Engineer: The target is translation initiation factor IF-1 from Phytoplasma, possibly just one domain of it: MDKSNIKDARVVGVFPNATFQLELLDNKKVIFARISGKIKVNNIRILLGDRVQVDSTKRIVYRYIDKNIDKK

The starting antibody Fv is: VH: EVQLQQSGPELVKPGASVKISCKASGYTFTDHPMHWVKQSHGKSLEWVGYTENGEGYAGYNQKFKSKATLTLDNSSRTAYMELRSLTSEDSAVYYCVRQDVILNSVVLRYWGQGTTLTVSS VL: DIKMTQSPSSMYASLGERVTITCKASQGIENQLSWFQQKPGKSPKTLIYRASNLIDGVPSRFSGSGSGQDYSLTISSLEYEDMGIYYCLQTNYLPFTFGAGTKLELK

In silico complex, binder last:
């Protein structure tokens, strides 16, 4: 995986067959992606509004935690 | 079978607010985002924004972010658009539109019948 | 915002004619383009998605083509029921943006 092809995105839709509609944060492009094997084996849930990283093959490879962390 | 039934025409005074409803039937409401589109006299269509299924997450066209509030009520399968601080520029027909996803593309496929808003003295 | 330039703004055509309407995006939109038909007093009806795919039930005389920035809608043999206003929409970038429309009238 080429690191320069990783993009930050926001989850803007959750659909059947584990398909996610993303908005890329740099240019507001709408893409559709699926989770990577790492996300799946670690049982990481991807929810509406989450910030994620997506690779050039349209796989979600990372979920940011800080977006929705509640420490209060 | 898929039907989107919008609330009826509105005649309102400048400065007021209005809440337009869109009741869905014939499908699982939480599987499909609802979009809103403004059609102004001239024939211009403008995308207002959308509500995501489930939790009421909304995304807006920046042009409408201070004008519109998009919400939904899953128990009644109804989407809402509230327009505030109305002026004559807000007079238009407003549509709700169900999003489908086909071949990894956003498709605005099923349209409500439209709600005519007239803002007049 | 992506500007969608639609041409012509209006046209007259005869029954049986081949009609072509164009839509140009201000940057590439990767075939994320839909076409709609709207008849007077009615809601828009989606005809084509992803530049060239017909929605079920749309007559085969309608076709879409194009890539990058340049897209076309073609009606191979115009029928009376095809009169109305045609719009394109790009869905590659938020906010989604429409063309200004092409009014198609019977000659």
């Amino acid at each position: 995986m080429d690191k320069s092809n990783i993009k930050d995105a926001r989850v803007v839709g959750v659909f059947p067959n584990a398909t996610f509609q993303l908005e890329l944060l740099d240019n507001k492009k709408v893409i559709f992606a699926r989770i990577s094997g790492k996300i799946k084996v670690n049982n990481i849930r991807i929810l509406l509004g989450d910030r994620v990283q997506v690779d050039s093959t349209k796989r979600i490879v990372y979920r940011y935690i800080d977006k929705n962390i509640d420490k209060k | 079978e898929v039907q989107l039934q919008q609330s009826g025409p509105e005649l309102v005074k400048p400065g007021a607010s209005v809440k337009i409803s869109c009741k869905a039937s014939g499908y699982t409401f939480t599987d499909h985002p609802m979009h809103w589109v403004k059609q102004s006299h001239g024939k211009s269509l403008e995308w207002v924004g959308y509500t995501e299924n489930g939790e009421g997450y909304a995304g807006y066209n920046q042009k409408f972010k201070s004008k519109a509030t998009l919400t939904l009520d899953n128990s009644s399968r109804t989407a809402y658009m509230e327009l505030r601080s109305l002026t004559s520029e807000d007079s238009a027909v407003y549509y709700c539109v169900r999003q489908d996803v086909i071949l990894n593309s956003v498709v605005l496929r099923y349209w409500g019948q439209g709600t005519t808003l007239t803002v007049s003295s | 915002d992506i500007k969608m330039t639609q041409s012509p703004s209006s046209m007259y055509a005869s029954l049986g004619e081949r009609v072509t309407i164009t839509c140009k995006a201000s940057q590439g939109i990767e075939n994320q383009l839909s076409w709609f038909q709207q008849k007077p007093g009615k809601s828009p009806k989606t005809l084509i998605y992803r530049a060239s795919n017909l929605i079920d039930g749309v007559p085969s005389r309608f076709s879409g083509s194009g890539s990058g920035q340049d897209y076309s809608l073609t009606i191979s043999s115009l029928e009376y029921e095809d009169m109305g206003i045609y719009y394109c929409l790009q869905t590659n970038y938020l906010p989604f943006t429409f063309g200004a429309g092409t009014k198609l009238e019977l000659k």

Where does the antibody sit?

Analyst: Mostly on the target's strands. I number each chain sequentially and mark antibody residues VH or VL, so unmarked residues belong to the target. VH covers a hydrophobic patch of V12, F15, F32 and the loop residue L48, and VH Q99 hydrogen-bonds to Q21. VL lies along K28, K29 and V30, making backbone hydrogen bonds and a salt bridge to K29. Every structure here, and every gain, loss or lack of change, is a computed estimate rather than a measurement.

Engineer: The first variant combines VH E52->N and VL L94->I. In CDR-H2, VH E52 packs on V12 and L48. In CDR-L3, VL L94 rests against E23 and V30 and pairs its backbone with that of K28. What happens?

Analyst: Computed binding goes up, and this becomes the parent. The pose shifts. VH N52 hydrogen-bonds to the V12 backbone and still touches L48, while VL I94 keeps K28 and V30 but leaves E23. A neutral amide probably suits that hydrophobic patch better than a carboxylate, though either mutation could be responsible.

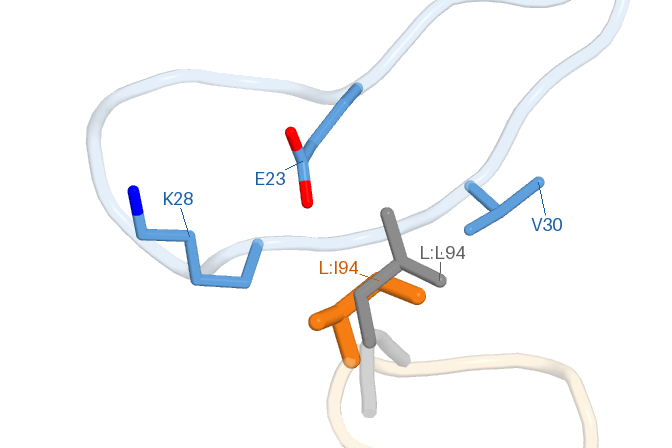
VL L94->I near target E23, K28 and V30, with the old side chain gray, the new one orange and target residues blue. Throughout, dashed lines are the polar contacts of just the one model drawn; the description keeps to bonds found in a majority of the models.

Engineer: What about VH S105->D, VL N92->S and VL I94->T? VH S105 grazes F32, VL N92 packs on K29 and bonds to the V30 backbone, and VL I94 contacts K28 and V30.

Analyst: The combination is predicted to impair binding severely, and no reliable pose emerges. Smaller VL side chains may leave K29 and V30 poorly covered, but the added charge near F32 is also a suspect.

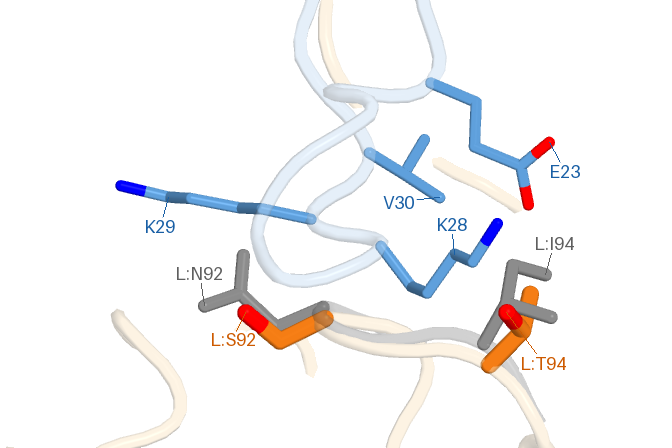
VL I94->T and VL N92->S, laid onto the parent's pose near target E23, K28, K29 and V30.

Engineer: Take VL N92->Y and VL I94->M at those same contacts, with VH Y57->F. VH Y57, in CDR-H2, lies against R10 and V12.

Analyst: Computed binding goes down sharply, and the antibody cannot be placed with confidence. A bulky ring at VL 92 might disturb the backbone pairing, though the methionine or the lost VH hydroxyl could matter as much.

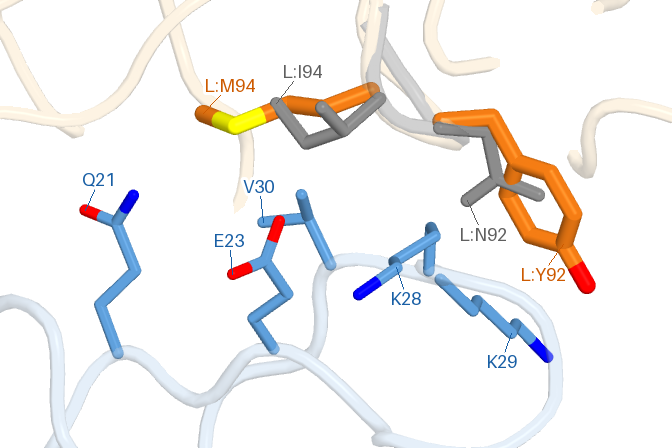
VL I94->M and VL N92->Y, overlaid on the parent's pose beside target Q21, E23, K28, K29 and V30.

Engineer: And VH V101->T alone? That CDR-H3 valine packs on both F15 and F32.

Analyst: It is predicted to be strongly deleterious, with no dependable pose. Threonine has nearly the shape of valine but trades a methyl for a hydroxyl. Burying that polar group against aromatic rings is the likely cost.

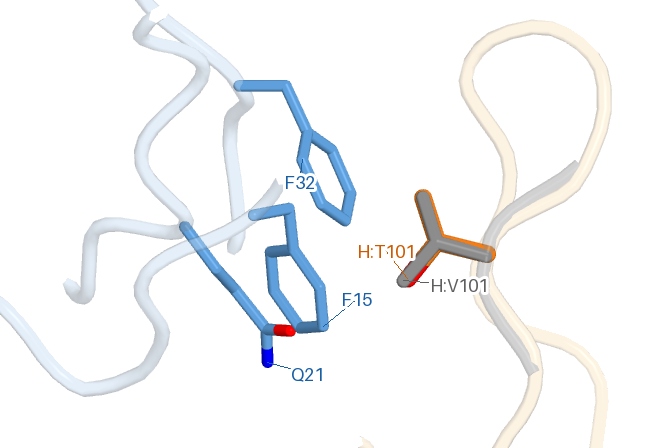
VH V101->T, shown on the parent's pose with target F15, Q21 and F32.

Engineer: Next come VH E55->M, VH S105->R and VL Y93->H. VH E55 brushes L48, VH S105 brushes F32, and VL Y93 packs on K29.

Analyst: This variant is expected to reduce affinity greatly, and its binding mode is unresolved. Histidine may cover the hydrocarbon part of K29 less well, and arginine adds positive charge toward an already basic surface. Those effects cannot be separated.

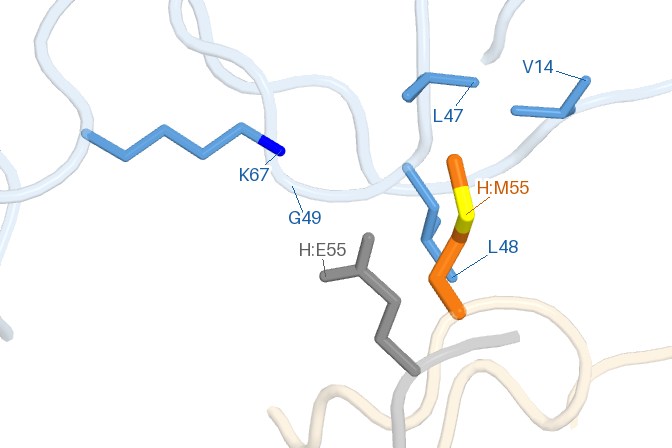
VH E55->M, placed on the parent's pose near target V14, L47, L48, G49 and K67.

Engineer: How does VH Y50->V fare? In the starting design this tyrosine hydrogen-bonds to the V12 backbone, but in the parent it only just reaches V12.

Analyst: It is predicted to diminish binding drastically, leaving no trustworthy pose. So faint a contact does not explain that. The ring may support neighboring loops or the junction of VH and VL.

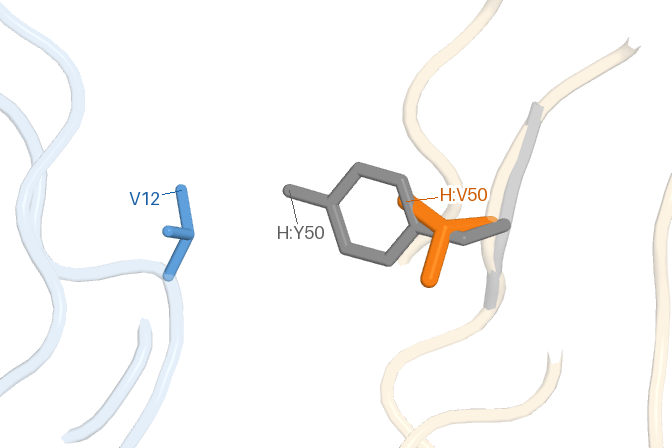
VH Y50->V, superimposed on the parent's pose next to target V12.

Engineer: Suppose we pair VH Y57->E with VL T91->M. VH Y57 packs on R10 and V12, and VL T91 has marginal contact with V30.

Analyst: Computed binding falls steeply, and the complex has no well-defined arrangement. Glutamate could in principle pair with R10, but it gives up the ring's broad packing surface. The methionine might also crowd CDR-L3.

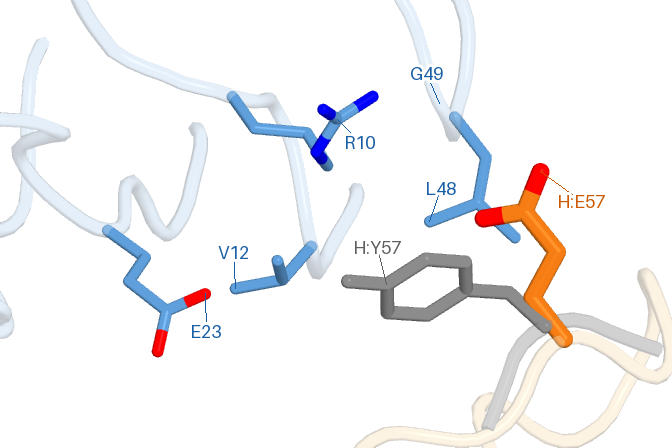
VH Y57->E, set on the parent's pose among target R10, V12, E23, L48 and G49.

Engineer: What does VL I94->K do by itself? The isoleucine packs on V30 and makes the backbone bond to K28.

Analyst: It is predicted to boost binding, and the variant becomes the new parent. VL K94 keeps the K28 bond, gives up the V30 packing, and both lies against E23 and forms a salt bridge with it. VL Y93 also gains contact with N27. Lysine probably works because it brings a complementary charge to E23, which none of the other residues tried here can do.

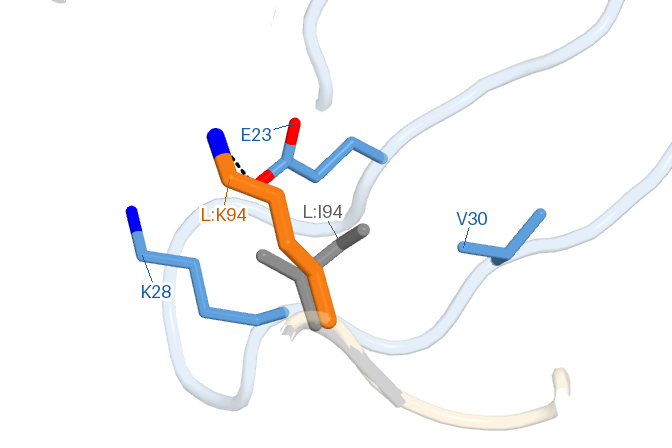
VL I94->K beside target E23, K28 and V30.

Engineer: Now VH N104->Y, VH V106->N and VL E30->Y. Both CDR-H3 residues pack on F32, and VL E30, in CDR-L1, forms the salt bridge to K29.

Analyst: Together they are predicted to be highly deleterious, and no convincing pose remains. The variant removes a charge pair and makes a hydrophobic contact with F32 polar. Either could hurt, as could the extra bulk at VH 104.

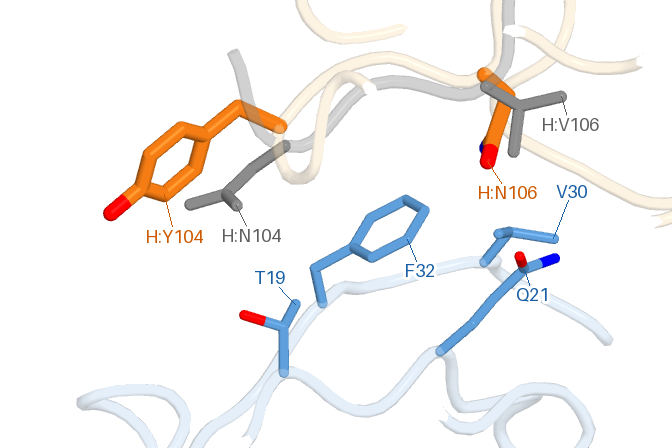
VH N104->Y and VH V106->N, laid over the parent's pose near target T19, Q21, V30 and F32.

Engineer: And VH Y50->L with VL N92->K? VH Y50 skims V12, while VL N92 contacts K29 and the V30 backbone.

Analyst: Expected affinity drops a long way, with the pose uncertain. A lysine at VL 92 may be repelled by K29, and leucine may not replace the support of the VH ring.

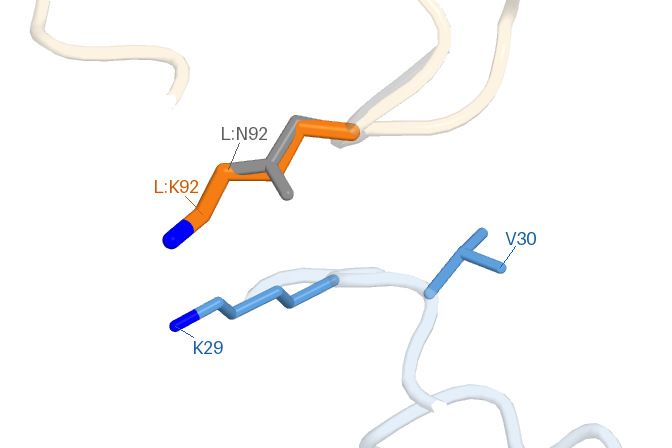
VL N92->K, drawn on the parent's pose with target K29 and V30.

Engineer: Consider VH E55->A, VH A58->T and VH N104->D. VH E55 grazes L48, VH A58 has no consistent target contact, and VH N104 packs on F32.

Analyst: This set is predicted to improve binding, so it is carried forward as the parent. VH D104 stays on F32 and adds a salt bridge to R34. VH A55 still only grazes L48, and VH T58 makes no lasting contact. The charge pair, gained with little change in shape, is the most plausible reason, but no variant isolates it.

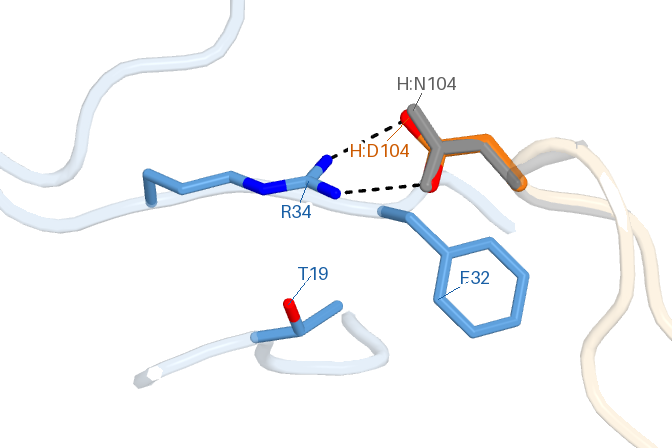
VH N104->D with target T19, F32 and R34.

Engineer: What of VH D31->E, VH S105->L and VL E30->I? VH D31, in CDR-H1, lightly touches F15, VH S105 lightly touches F32, and VL E30 pairs with K29.

Analyst: Computed binding goes down heavily, and no pose is credible. Isoleucine cannot form the K29 salt bridge, which seems the clearest liability. Still, both VL E30 and VH S105 are only ever changed alongside other positions.

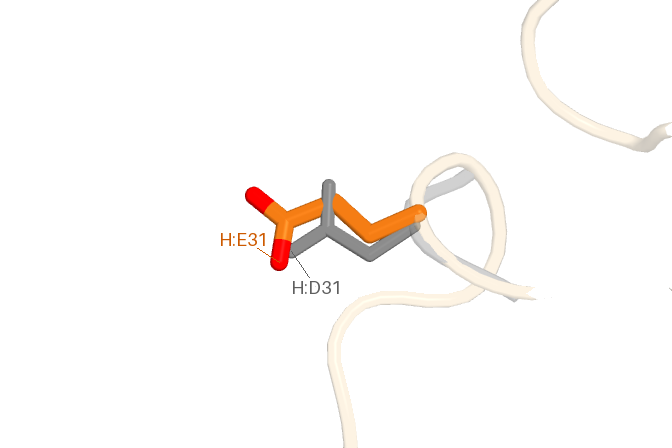
VH D31->E on the parent's pose, with no target residue close enough to be drawn.

Engineer: Then VH P33->I, VH Q99->N and VL N92->L. VH P33, in CDR-H1, packs on F15, VH Q99 hydrogen-bonds to Q21, and VL N92 contacts K29 and V30.

Analyst: The variant is predicted to impair binding greatly. VH N99 keeps the Q21 bond, VL L92 keeps its contacts, and VL K94 gains packing on K28. But VH I33 loses F15 and only skirts V12, G13 and Q21. Uncovering that ring is a likely contributor.

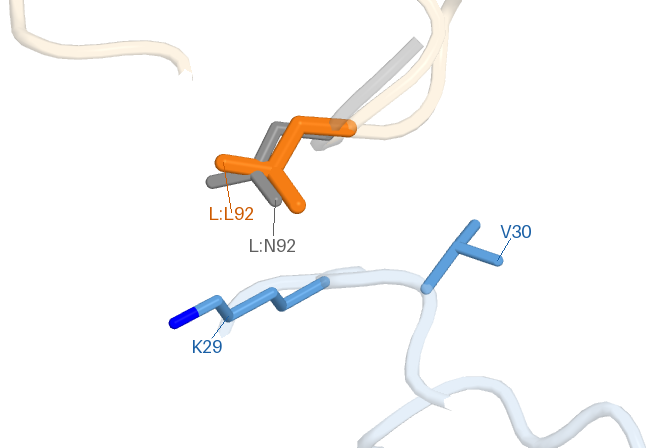
VL N92->L next to target K29 and V30.

Engineer: What about VH Y57->K alone? In the current parent, the tyrosine packs on R10, V12 and L48.

Analyst: It is expected to reduce affinity by a wide margin. VH K57 loses R10 and V12 and scarcely reaches L48. A flexible, charged chain is probably a poor substitute for a ring spanning that patch, and R10 may repel it.

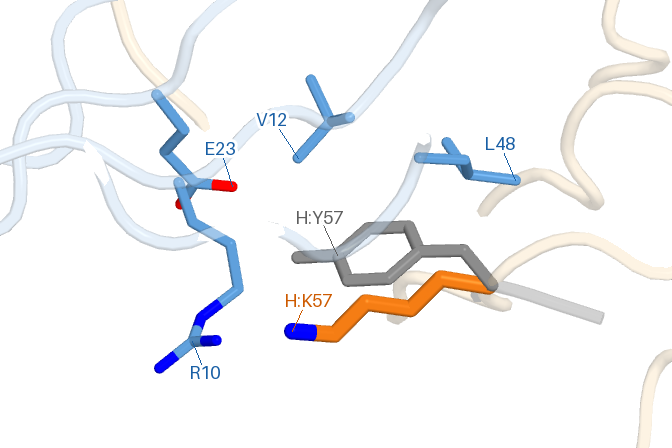
VH Y57->K near target R10, V12, E23 and L48.

Engineer: How about VH Y50->L, VH Y57->H and VL N92->F? VH Y50 brushes V12, VH Y57 covers R10, V12 and L48, and VL N92 sits against K29 and V30.

Analyst: Computed binding goes far down, without a pose to rely on. Losing both tyrosines may weaken CDR-H2, and the ring at VL 92 may be too large. No single mutation can be blamed.

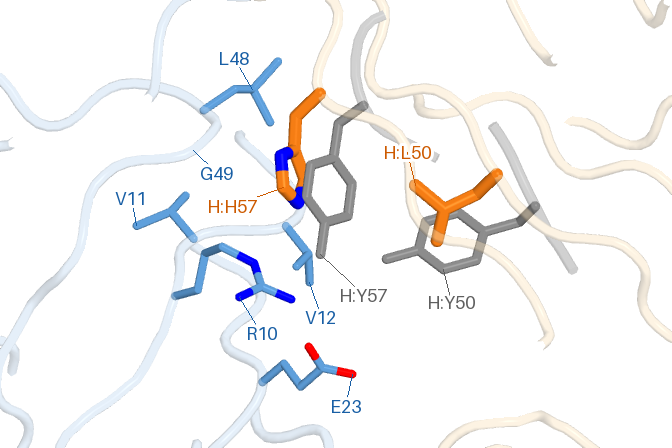
VH Y57->H and VH Y50->L near target R10, V11, V12, E23, L48 and G49.

Engineer: And VH P33->V, VH Y57->V and VL N92->P? The originals contact F15, the patch of R10, V12 and L48, and the K29 and V30 stretch, respectively.

Analyst: They are predicted to diminish binding, plainly though not drastically, so the parent stays. VH V33 holds F15, VH V57 holds V12 and L48, and VH Y50 now packs on V12. VL P92 retains the V30 backbone bond, presumably through its carbonyl, but packing on K29 and R10 is gone. Preserving the hydrophobic contacts may limit the damage.

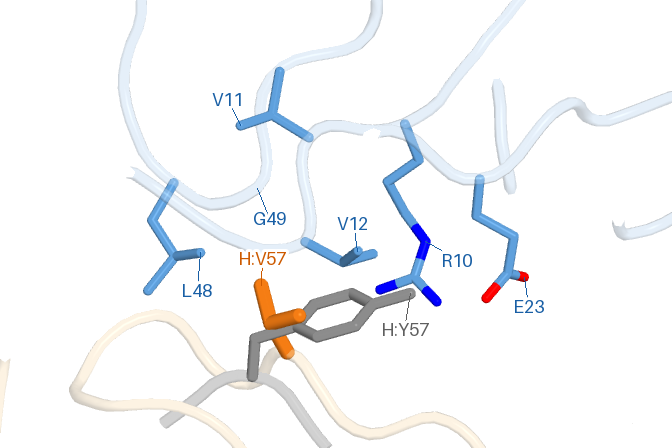
VH Y57->V among target R10, V11, V12, E23, L48 and G49.

Engineer: Which design is best overall?

Analyst: The one carrying VH E52->N, VH E55->A, VH A58->T, VH N104->D and VL L94->K. It is predicted to bind far better than the start, and its modelled interface is confident. Its sequence is: VH: EVQLQQSGPELVKPGASVKISCKASGYTFTDHPMHWVKQSHGKSLEWVGYTNNGAGYTGYNQKFKSKATLTLDNSSRTAYMELRSLTSEDSAVYYCVRQDVILDSVVLRYWGQGTTLTVSS VL: DIKMTQSPSSMYASLGERVTITCKASQGIENQLSWFQQKPGKSPKTLIYRASNLIDGVPSRFSGSGSGQDYSLTISSLEYEDMGIYYCLQTNYKPFTFGAGTKLELK

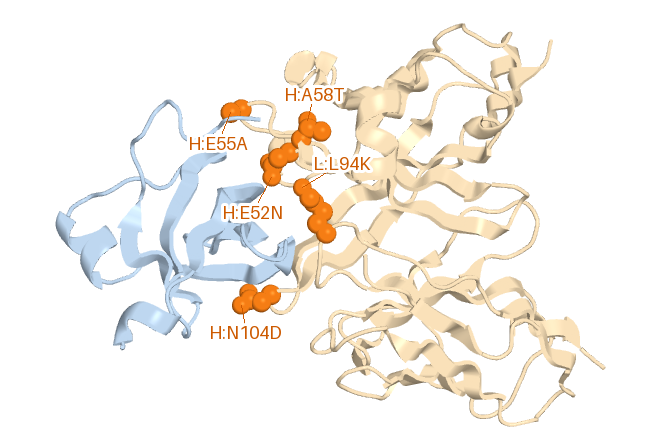
The final complex, with the target pale blue, the antibody pale orange and side chains that differ from the start as orange spheres.

Engineer: So what does this target want from a binder?

Analyst: The predictions favor hydrophobic cover with matched charges around it. VH P33, VH V101 and VH V106 cover F15 and F32, VL F96 rests on V30, and VH Y57 spans R10, V12 and L48. Amides at VH 52 and VH 99 bond to the V12 backbone and Q21. CDR-L3 pairs with the backbone of K28 and V30, while VL N92 and VL Y93 pack on K29. The favored charges are a lysine at VL 94 for E23, and acids at VH 104 for R34 and VL 30 for K29.

Single mutations argue most clearly against a polar group at VH 101, lysine at VH 57 and shrinking VH Y50 to valine. Replacing VL N92, VL E30, VH P33 or VH S105 also looks unfavorable, though that evidence comes only from combined mutations.